Client: How does an antibody grip a site crowded with lysines and arginines, with a few nonpolar side chains among them? Covering a charge costs it its water, so something must compensate. The target is a DUF3874 domain-containing protein from Parabacteroides merdae.

Target sequence: MVANNRQFQQIPPEEQLFLQYFRLPKKNEVGEFLLSIEILGRIKQKQRDFSYTKTVISNFGRLLKRNGIPSKRSNRGTIYQVVELSKS

Starting antibody Fv: VH: EVQLVESGGGLVQPGGSLRLSCAASGFNIYYDPIHWVRQAPGKGLEWVAYIYTFVNDTSYADSVKGRFTISADTSKNTAYLQMNSLRAEDTAVYYCAREALYYDDDSDEGFDSGMDYWGQGTLVTVSS VL: DIQMTQSPSSLSASVGDRVTITCRASQSVDRFVAWYQQKPGKAPKLLIYSATSLQSGVPSRFSGSRSGTDFTLTISSLQPEDFATYYCQQDEDHPYTFGQGTKVEIK

A model of the two together, with the target as the first chain:
Amino acid sequence: MVANNRQFQQIPPEEQLFLQYFRLPKKNEVGEFLLSIEILGRIKQKQRDFSYTKTVISNFGRLLKRNGIPSKRSNRGTIYQVVELSKS
Amino acid sequence: EVQLVESGGGLVQPGGSLRLSCAASGFNIYYDPIHWVRQAPGKGLEWVAYIYTFVNDTSYADSVKGRFTISADTSKNTAYLQMNSLRAEDTAVYYCAREALYYDDDSDEGFDSGMDYWGQGTLVTVSS
Amino acid sequence: DIQMTQSPSSLSASVGDRVTITCRASQSVDRFVAWYQQKPGKAPKLLIYSATSLQSGVPSRFSGSRSGTDFTLTISSLQPEDFATYYCQQDEDHPYTFGQGTKVEIK
């Protein structure tokens, strides 16, 4: 889930935030299934100056799908299989 | 079905405090944002604050920041607005409202939203 | 803060008229505009969400449209129960903000 810096001058802000706090599960790793808004909510708890708009939330969901993060449908929307990185 | 009932309004002197309650039924406030919106007599609507317990988030209008605190007790399915250092310009009917998040199951880009259920309001009057 | 400039502030119309109310956002709000109806002494009622989506139970004579940062509520054929005050609201970014309202009165 990491863009190659040689190929891109700048990683989108939403992708930078994701990679700072989350990663994909490894083979056979369960992880957590979270809505895009849940992922952003956890980022906001760790980065107090972060603020998100509904446009950011929408773009974040598109980012997660475009980068092939495993997902499934739930009664609350699409949930993505992720692993939250340890603090510090 | 879905209902929101505000209570706790009344007459208070400037500098005083009040706590408003928003008792919800027909849905679980843990999962949906709850907002406070106020309307001064003869005036329009003003957003005041929200709580989204599901993602541990709150936000406030600048006019109330530092004076008002929104909270929720999910075991009572009730949101609260603690109003301190009240001013005359805080005089209004205070509504609580649920924000519905309308997920588009066929699209990763989005969801839609709107405040689909509102209480009938509780009047707060700040007057000497 | 995002400003929502609503016009007109009031209008007079007859039953059967086509009514158009507009809002302009001071910056991009994508599709995230809602329209509410409010009658005296009552809470607002959601009509339109995400600029164009009709809320369940709202008559089809109500519609919303978007062109960039310009948003429109249209009532295709005004009915007696439609005399009320109407508000637009952006819910793109906190603080959410409302237009000043449009009072629709009987002629």

Consultant: It takes a balance of charge pairing, hydrogen bonding and shape. Every structure and outcome here is computed, with nothing measured. Numbering is sequential along each chain. Antibody residues are marked heavy or light, and all others belong to the target.

Client: The first design has heavy Ala100Tyr, Tyr103Phe and Phe111Leu. The alanine has no stable contact, the tyrosine grazes target Ile37 and Arg76, and the phenylalanine rests against Lys54 and Ile57. What happens?

Consultant: The modelled interface improves, and this becomes the working design. Heavy Phe103 nestles against target Leu35, Ile37 and Ile57, its backbone hydrogen-bonding with those of Arg76 and Thr78. Heavy Leu111 keeps the old partners, heavy Tyr100 finds none, and heavy Asp32 and Tyr102 engage target Arg76. Shedding the hydroxyl may let the ring settle on a nonpolar patch, though no mutation is isolated.

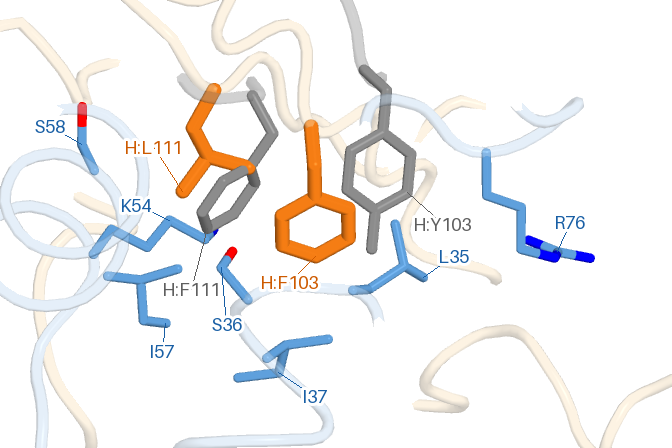
Heavy Tyr103Phe and Phe111Leu, with old side chains gray, new ones orange, and target residues including Leu35, Ile37, Lys54 and Ile57 blue. The close-ups each come from a single predicted structure, whose polar contacts are dashed; the discussion ignores those that don't recur across predictions.

Client: Next come heavy Phe54Leu and light Arg31His. The phenylalanine lies against target Leu35 and Glu38, and the arginine sits near Arg62.

Consultant: Together they improve the modelled interface, so both join the working design. Heavy Leu54 retains target Glu38, light His31 has no lasting contact, and the heavy Asn56 backbone bonds to target Gln45. Relieving repulsion between two arginines is a plausible reason, although the leucine may contribute.

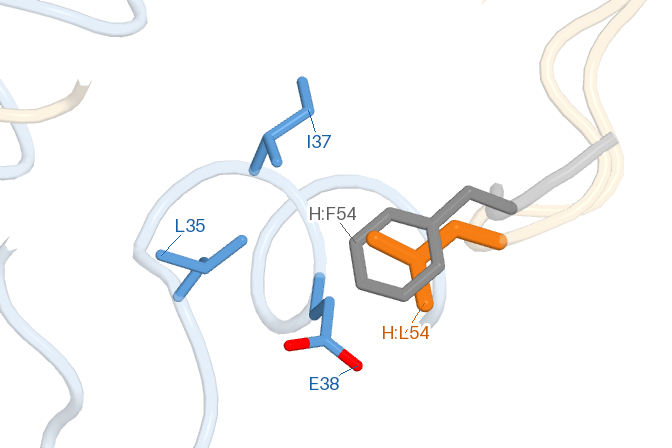
Heavy Phe54Leu beside target Leu35, Ile37 and Glu38.

Client: What about heavy Phe103Met, on that nonpolar patch, with heavy Ser107Gln, where the serine skims target Arg62?

Consultant: The modelled interface holds level, and the working design stays. Methionine keeps Leu35, Ile37 and the backbone bonds but loses Ile57, while glutamine still only skims Arg62. A long, flexible nonpolar side chain can apparently stand in for the ring.

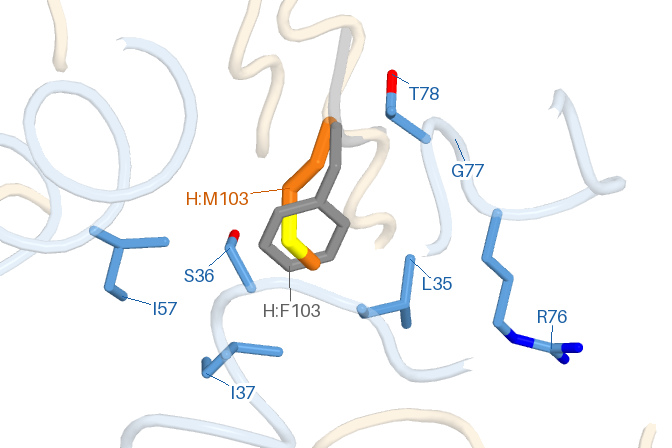
Heavy Phe103Met among target Leu35, Ile37, Ile57 and Thr78.

Client: Consider heavy Tyr31Asp and Glu109Ile. The tyrosine leans on target Arg76, and the glutamate's backbone bonds to Ser58 and Arg62.

Consultant: Little changes in the modelled interface, so neither is kept. Aspartate makes no lasting contact, though heavy Tyr100 now meets target Arg76. Isoleucine preserves both backbone bonds, which suggests that the acid is dispensable there.

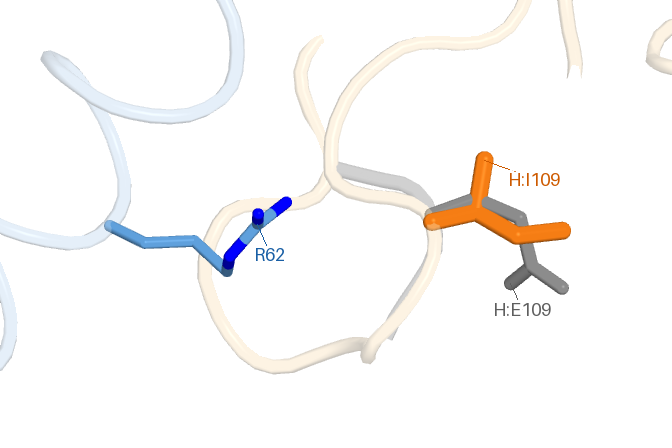
Heavy Glu109Ile near target Arg62.

Client: And heavy Glu109Asp, at that same position, with light Asp91Ser, whose aspartate has a salt bridge and a backbone bond to target Lys54?

Consultant: The modelled interface is comparable, and the working design stands. Heavy Asp109 keeps only the bond to target Ser58. Light Ser91 hydrogen-bonds to target Lys54 through both backbone and side chain, perhaps making up for the lost charge pair.

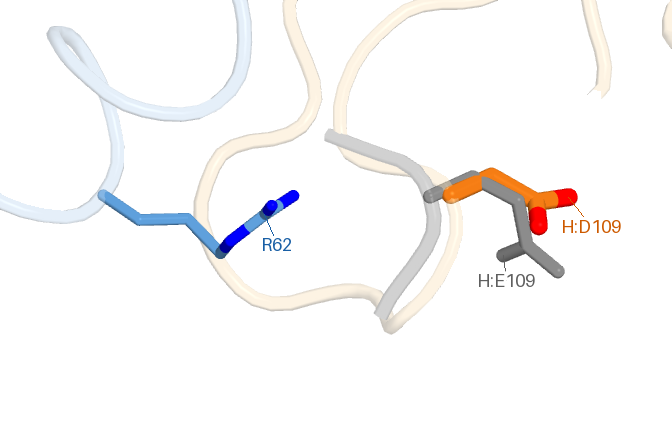
Heavy Glu109Asp alongside target Arg62.

Client: How do heavy Tyr31Gln and Leu111Trp fare? The tyrosine contacts target Arg76, and the leucine touches Lys54 and Ile57.

Consultant: The modelled interface deteriorates, so they are dropped. Glutamine hardly reaches Arg76. Tryptophan keeps Ile57 but trades Lys54 for Ser58, and heavy Asp108 and Glu109 each lose a backbone bond. Since the tyrosine was replaceable earlier, I suspect the bulky indole displaces the loop.

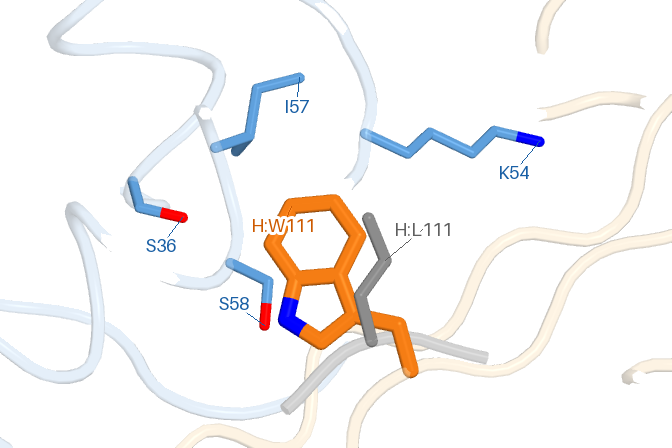
Heavy Leu111Trp with target Lys54, Ile57 and Ser58.

Client: Take heavy Tyr102Gln and Asp106Gln. This tyrosine hydrogen-bonds to target Arg73 and covers Arg76 and Gly77, while the aspartate pairs with Lys65.

Consultant: That design is set aside because the modelled interface deteriorates. Heavy Gln102 has no stable partner, and heavy Gln106 only brushes target Lys65. Heavy Phe103 loses its backbone pairing and heavy Asp32 its salt bridge. The tyrosine ring may brace the loop against the target, though the lost charge could also matter.

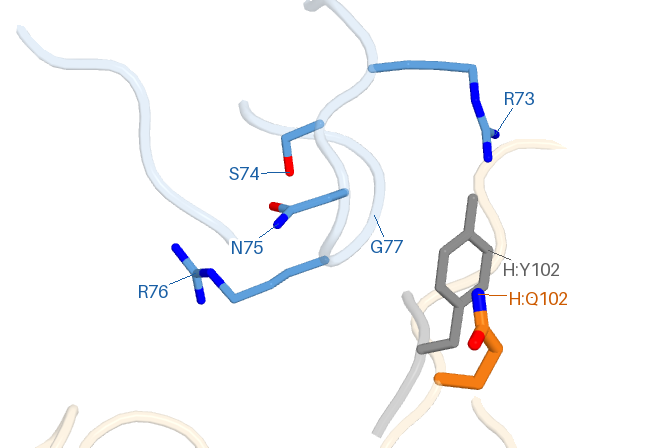
Heavy Tyr102Gln by target Arg73, Arg76 and Gly77.

Client: What of heavy Asp57Gln and Ser107Ala? The aspartate forms a salt bridge with target Lys44, and the serine just reaches Arg62.

Consultant: They leave the modelled interface about even and are not adopted. Glutamine lies against Lys44, alanine stays marginal, and heavy Asn56 loses its bond to target Gln45. This salt bridge seems replaceable by neutral contact.

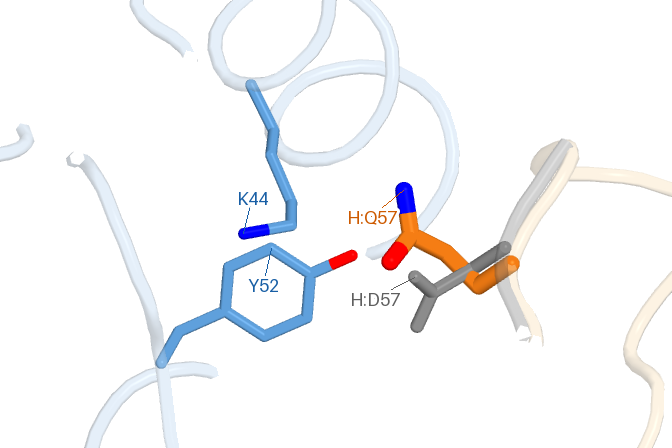
Heavy Asp57Gln near target Lys44 and Tyr52.

Client: Now heavy Asp32His with light Phe32Ile and Glu92Leu. The aspartate pairs with target Arg76, and the phenylalanine flanks Lys54. The glutamate hydrogen-bonds to Thr53, Thr55 and, through its backbone, Lys54.

Consultant: The modelled interface deteriorates sharply, and all three are discarded. Histidine and isoleucine make no stable contact. Leucine touches Lys54 and Thr55 without any of those hydrogen bonds. Stripping polar partners from two parts of the site probably hurts, but the blame cannot be apportioned.

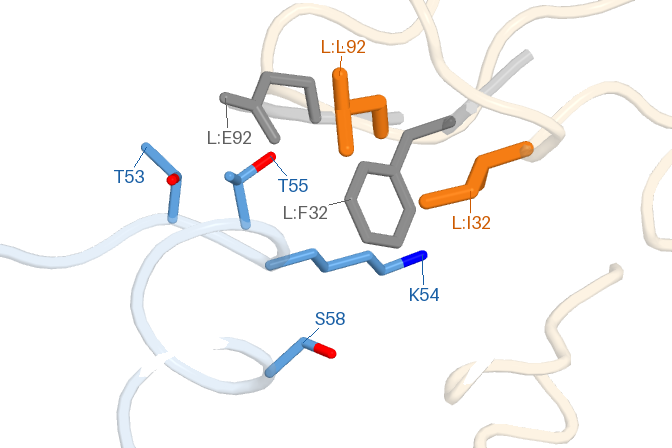
Light Glu92Leu and Phe32Ile around target Thr53, Lys54 and Thr55.

Client: Suppose we have heavy Tyr31Ser and Phe103Arg, changing the ring on target Arg76 and the ring on Leu35, Ile37 and Ile57?

Consultant: A large deterioration of the modelled interface rules them out. The serine backbone bonds to Arg76. Arginine abandons the nonpolar packing, lying against Ser58 and bonding to the backbones of Ile57 and Ser58. A positive charge likely suits neither the greasy patch nor its basic surroundings.

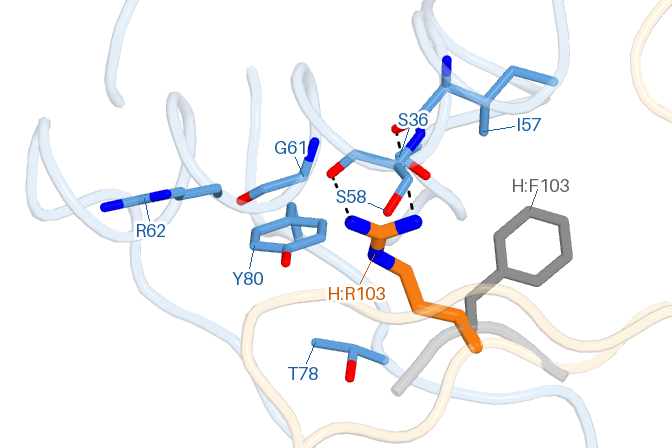
Heavy Phe103Arg with target Ile57, Ser58 and Arg62.

Client: Another design combines heavy Val55Ile, Tyr102Gly and Ser113Arg. Valine touches target Ile37 and Glu38, tyrosine holds Arg73, Arg76 and Gly77, and serine hydrogen-bonds to Lys54.

Consultant: Here the modelled interface deteriorates, and nothing carries forward. Isoleucine adds target Gly41 and Tyr52, but glycine and arginine lose contact, and heavy Phe103 sheds backbone bonds. Removing the tyrosine may again loosen the loop, and arginine is an unlikely partner for a lysine.

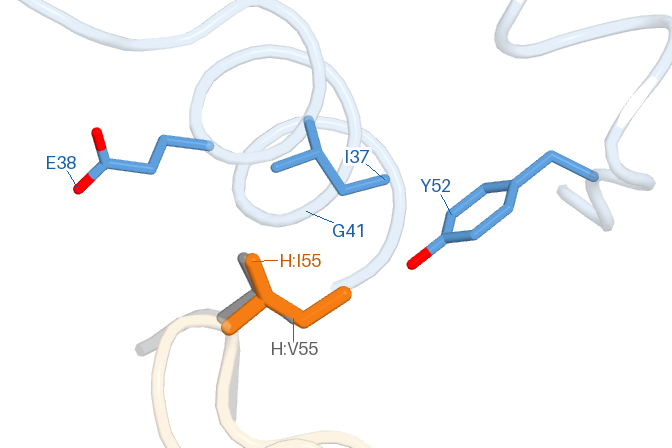
Heavy Val55Ile beside target Ile37, Glu38, Gly41 and Tyr52.

Client: What follows from heavy Tyr52Arg and Asp106Gly? The tyrosine sits on target Ile37, and the aspartate pairs with Lys65.

Consultant: The modelled interface deteriorates greatly, so the working design stays. Arginine still touches Ile37, and the glycine backbone bonds to Lys65 and Thr78, but heavy Tyr102 comes off target Arg76 and Gly77. Extra positive charge, a floppier loop or both could be responsible.

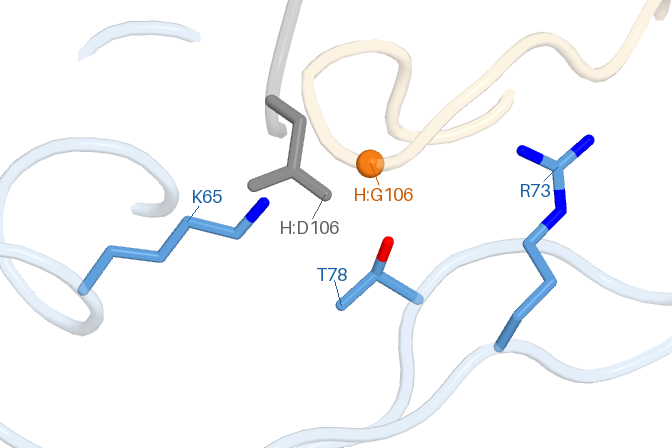
Heavy Asp106Gly near target Lys65, Arg73 and Thr78.

Client: And heavy Leu54Thr, Gly110Trp and Ser113Thr? Leucine contacts target Glu38, glycine grazes Ser58 and Arg62, and serine bonds to Lys54.

Consultant: The modelled interface deteriorates severely, and none is retained. The antibody shifts on the target, with tryptophan occupying Leu35, Ile37 and Ile57 and bonding to Ser36. Heavy Thr54 scarcely reaches target Glu38, heavy Thr113 loses contact, and heavy Asp32 and Tyr102 release target Arg76. The indole may compete with heavy Phe103 for the same patch.

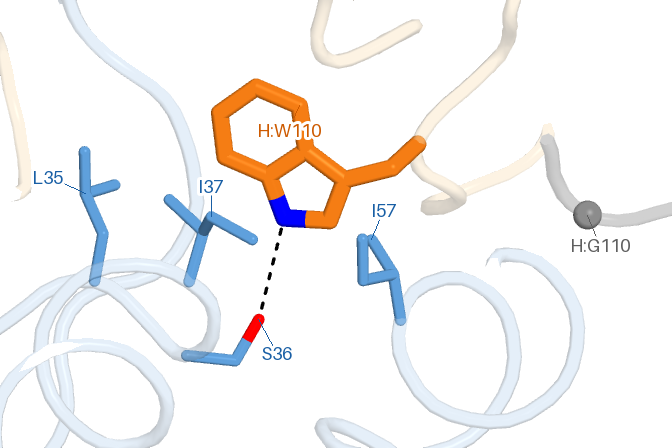
Heavy Gly110Trp at target Leu35, Ser36, Ile37 and Ile57, with the old binder overlaid on the new pose.

Client: How about heavy Tyr31Met and light Asp30Tyr? The tyrosine rests on target Arg76, and the aspartate brushes Thr55.

Consultant: There is no real change in the modelled interface, and neither is taken up. Methionine lets go of Arg76, while the new tyrosine settles against Thr55. Both contacts may be peripheral, or the loss and gain may cancel.

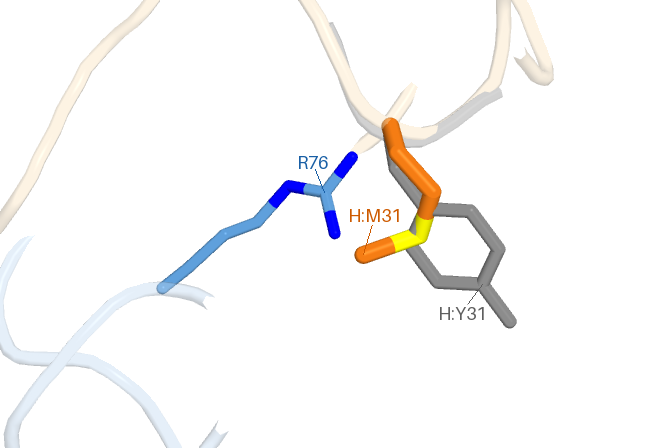
Heavy Tyr31Met by target Arg76.

Client: Then heavy Asp32Tyr and Asp104Leu. The first aspartate pairs with target Arg76, and the second hardly meets Thr78.

Consultant: With these the modelled interface deteriorates, so both are left behind. Tyrosine finds no stable partner, and leucine remains marginal. Heavy Asp105 gains a salt bridge to target Lys65 but loses its bond to Tyr80. The missing Arg76 salt bridge is a likely cause, though two negative charges disappear together.

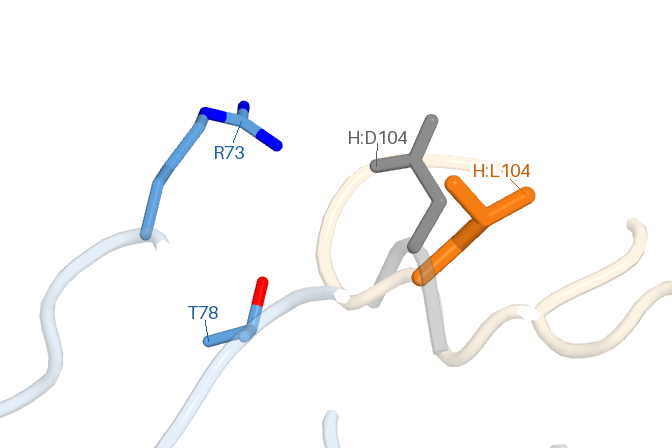
Heavy Asp104Leu near target Arg73 and Thr78.

Client: What do heavy Leu54Pro, Asp106Trp and Ser107Asp do? The originals respectively touch target Glu38, pair with Lys65 and skim Arg62.

Consultant: The modelled interface comes out much the same, leaving the working design in place. Proline keeps Glu38, tryptophan grazes Lys65 and Arg73, and the new aspartate has no lasting contact. The Lys65 salt bridge looks optional, at least when the loop keeps its net charge.

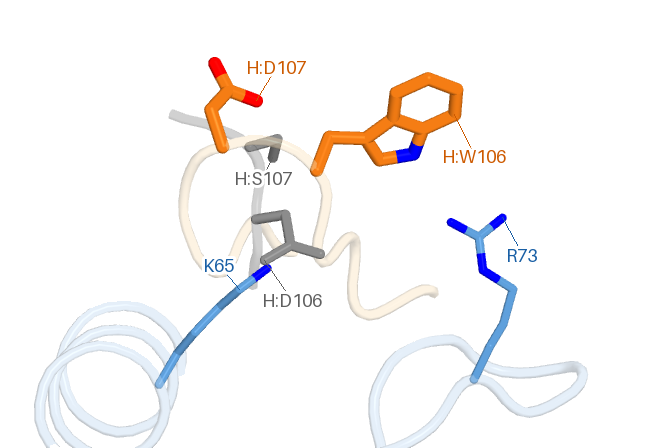
Heavy Asp106Trp and Ser107Asp with target Lys65 and Arg73.

Client: Consider heavy Tyr31Trp with light Glu92Phe and Asp93Val. Tyrosine contacts target Arg76, glutamate bonds to Thr53, Lys54 and Thr55, and aspartate lies against Thr53.

Consultant: The modelled interface deteriorates steeply, and the design is dropped. Tryptophan keeps Arg76, and phenylalanine and valine both touch Thr53. The backbone bond to Lys54 survives, but the glutamate's bonds to the threonines vanish. As with leucine at light position 92, nonpolar contact seems a poor substitute, though neither design isolates that mutation.

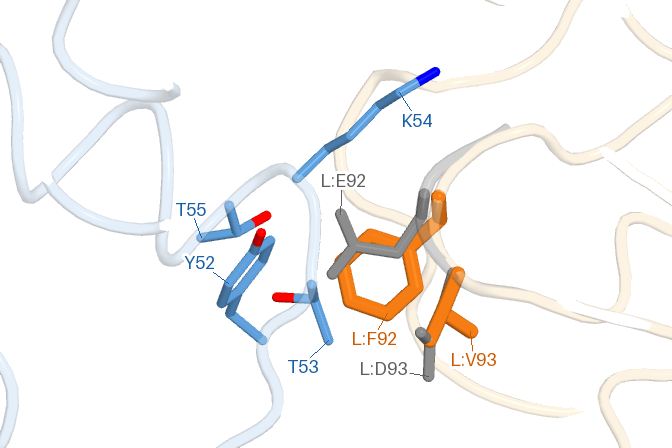
Light Glu92Phe and Asp93Val beside target Thr53, Lys54 and Thr55.

Client: What about heavy Val55Asn and Phe103Val? The valine touches target Ile37 and Glu38, and the phenylalanine spans Leu35, Ile37 and Ile57.

Consultant: Neither is kept, as the modelled interface deteriorates. Asparagine hydrogen-bonds to target Tyr52 and the Ile37 backbone. Heavy Val103 retains only backbone pairing with target Thr78, and heavy Asp32 loses its salt bridge. Valine is probably too short for the patch that phenylalanine and methionine reach, although asparagine may share the blame.

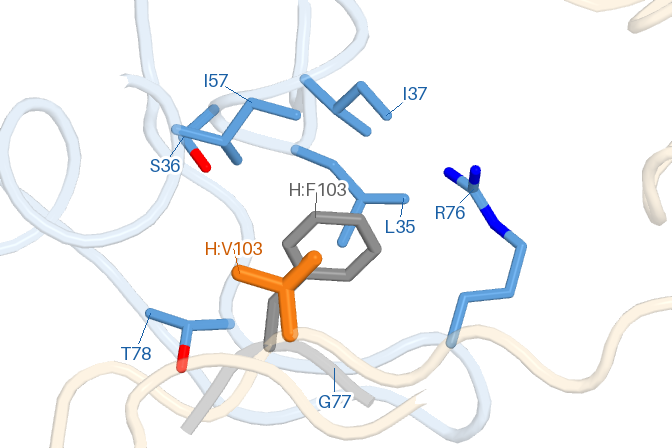
Heavy Phe103Val among target Leu35, Ile37, Ile57 and Thr78.

Client: Which design is best overall?

Consultant: The second, carrying heavy Phe54Leu, Ala100Tyr, Tyr103Phe and Phe111Leu with light Arg31His. Its modelled interface improves greatly on the start and is predicted with confidence.

Its sequence: VH: EVQLVESGGGLVQPGGSLRLSCAASGFNIYYDPIHWVRQAPGKGLEWVAYIYTLVNDTSYADSVKGRFTISADTSKNTAYLQMNSLRAEDTAVYYCAREYLYFDDDSDEGLDSGMDYWGQGTLVTVSS VL: DIQMTQSPSSLSASVGDRVTITCRASQSVDHFVAWYQQKPGKAPKLLIYSATSLQSGVPSRFSGSRSGTDFTLTISSLQPEDFATYYCQQDEDHPYTFGQGTKVEIK

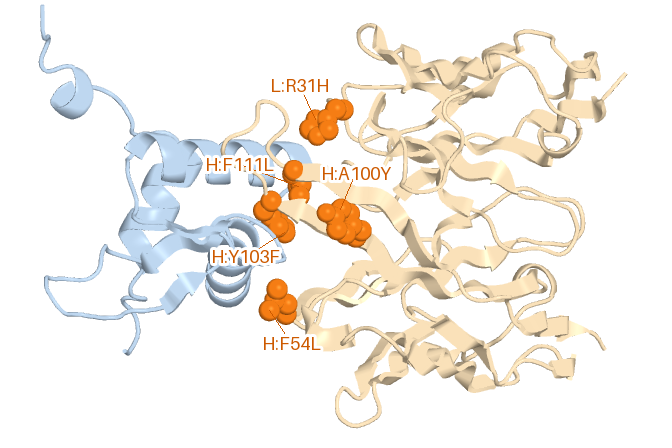
The whole final complex, with the target pale blue, the binder pale orange and side chains that differ from the start as orange spheres.

Client: So what does this target want from a binder?

Consultant: The predictions favor a nonpolar anchor surrounded by polar and acidic partners, bearing in mind that the mutations always come in groups. Heavy position 103 suits phenylalanine or methionine, reaching target Leu35 and Ile37 while its backbone pairs with Arg76 and Thr78. Heavy Tyr102 and Asp32 supply a ring and an acid for target Arg76, and light Glu92 hydrogen-bonds to target Thr53 and Thr55. Target Lys54 is enclosed by heavy Glu99, Leu111 and Ser113 with light Phe32, Asp91 and Tyr96, though serine also serves at light 91. Heavy positions 31, 57, 107 and 109 appear more forgiving.

The predictions disfavor arginine facing this basic surface, short or charged side chains at heavy 103, tryptophan at heavy 110 or 111, nonpolar residues at light 92, and giving up heavy Asp32 or Tyr102.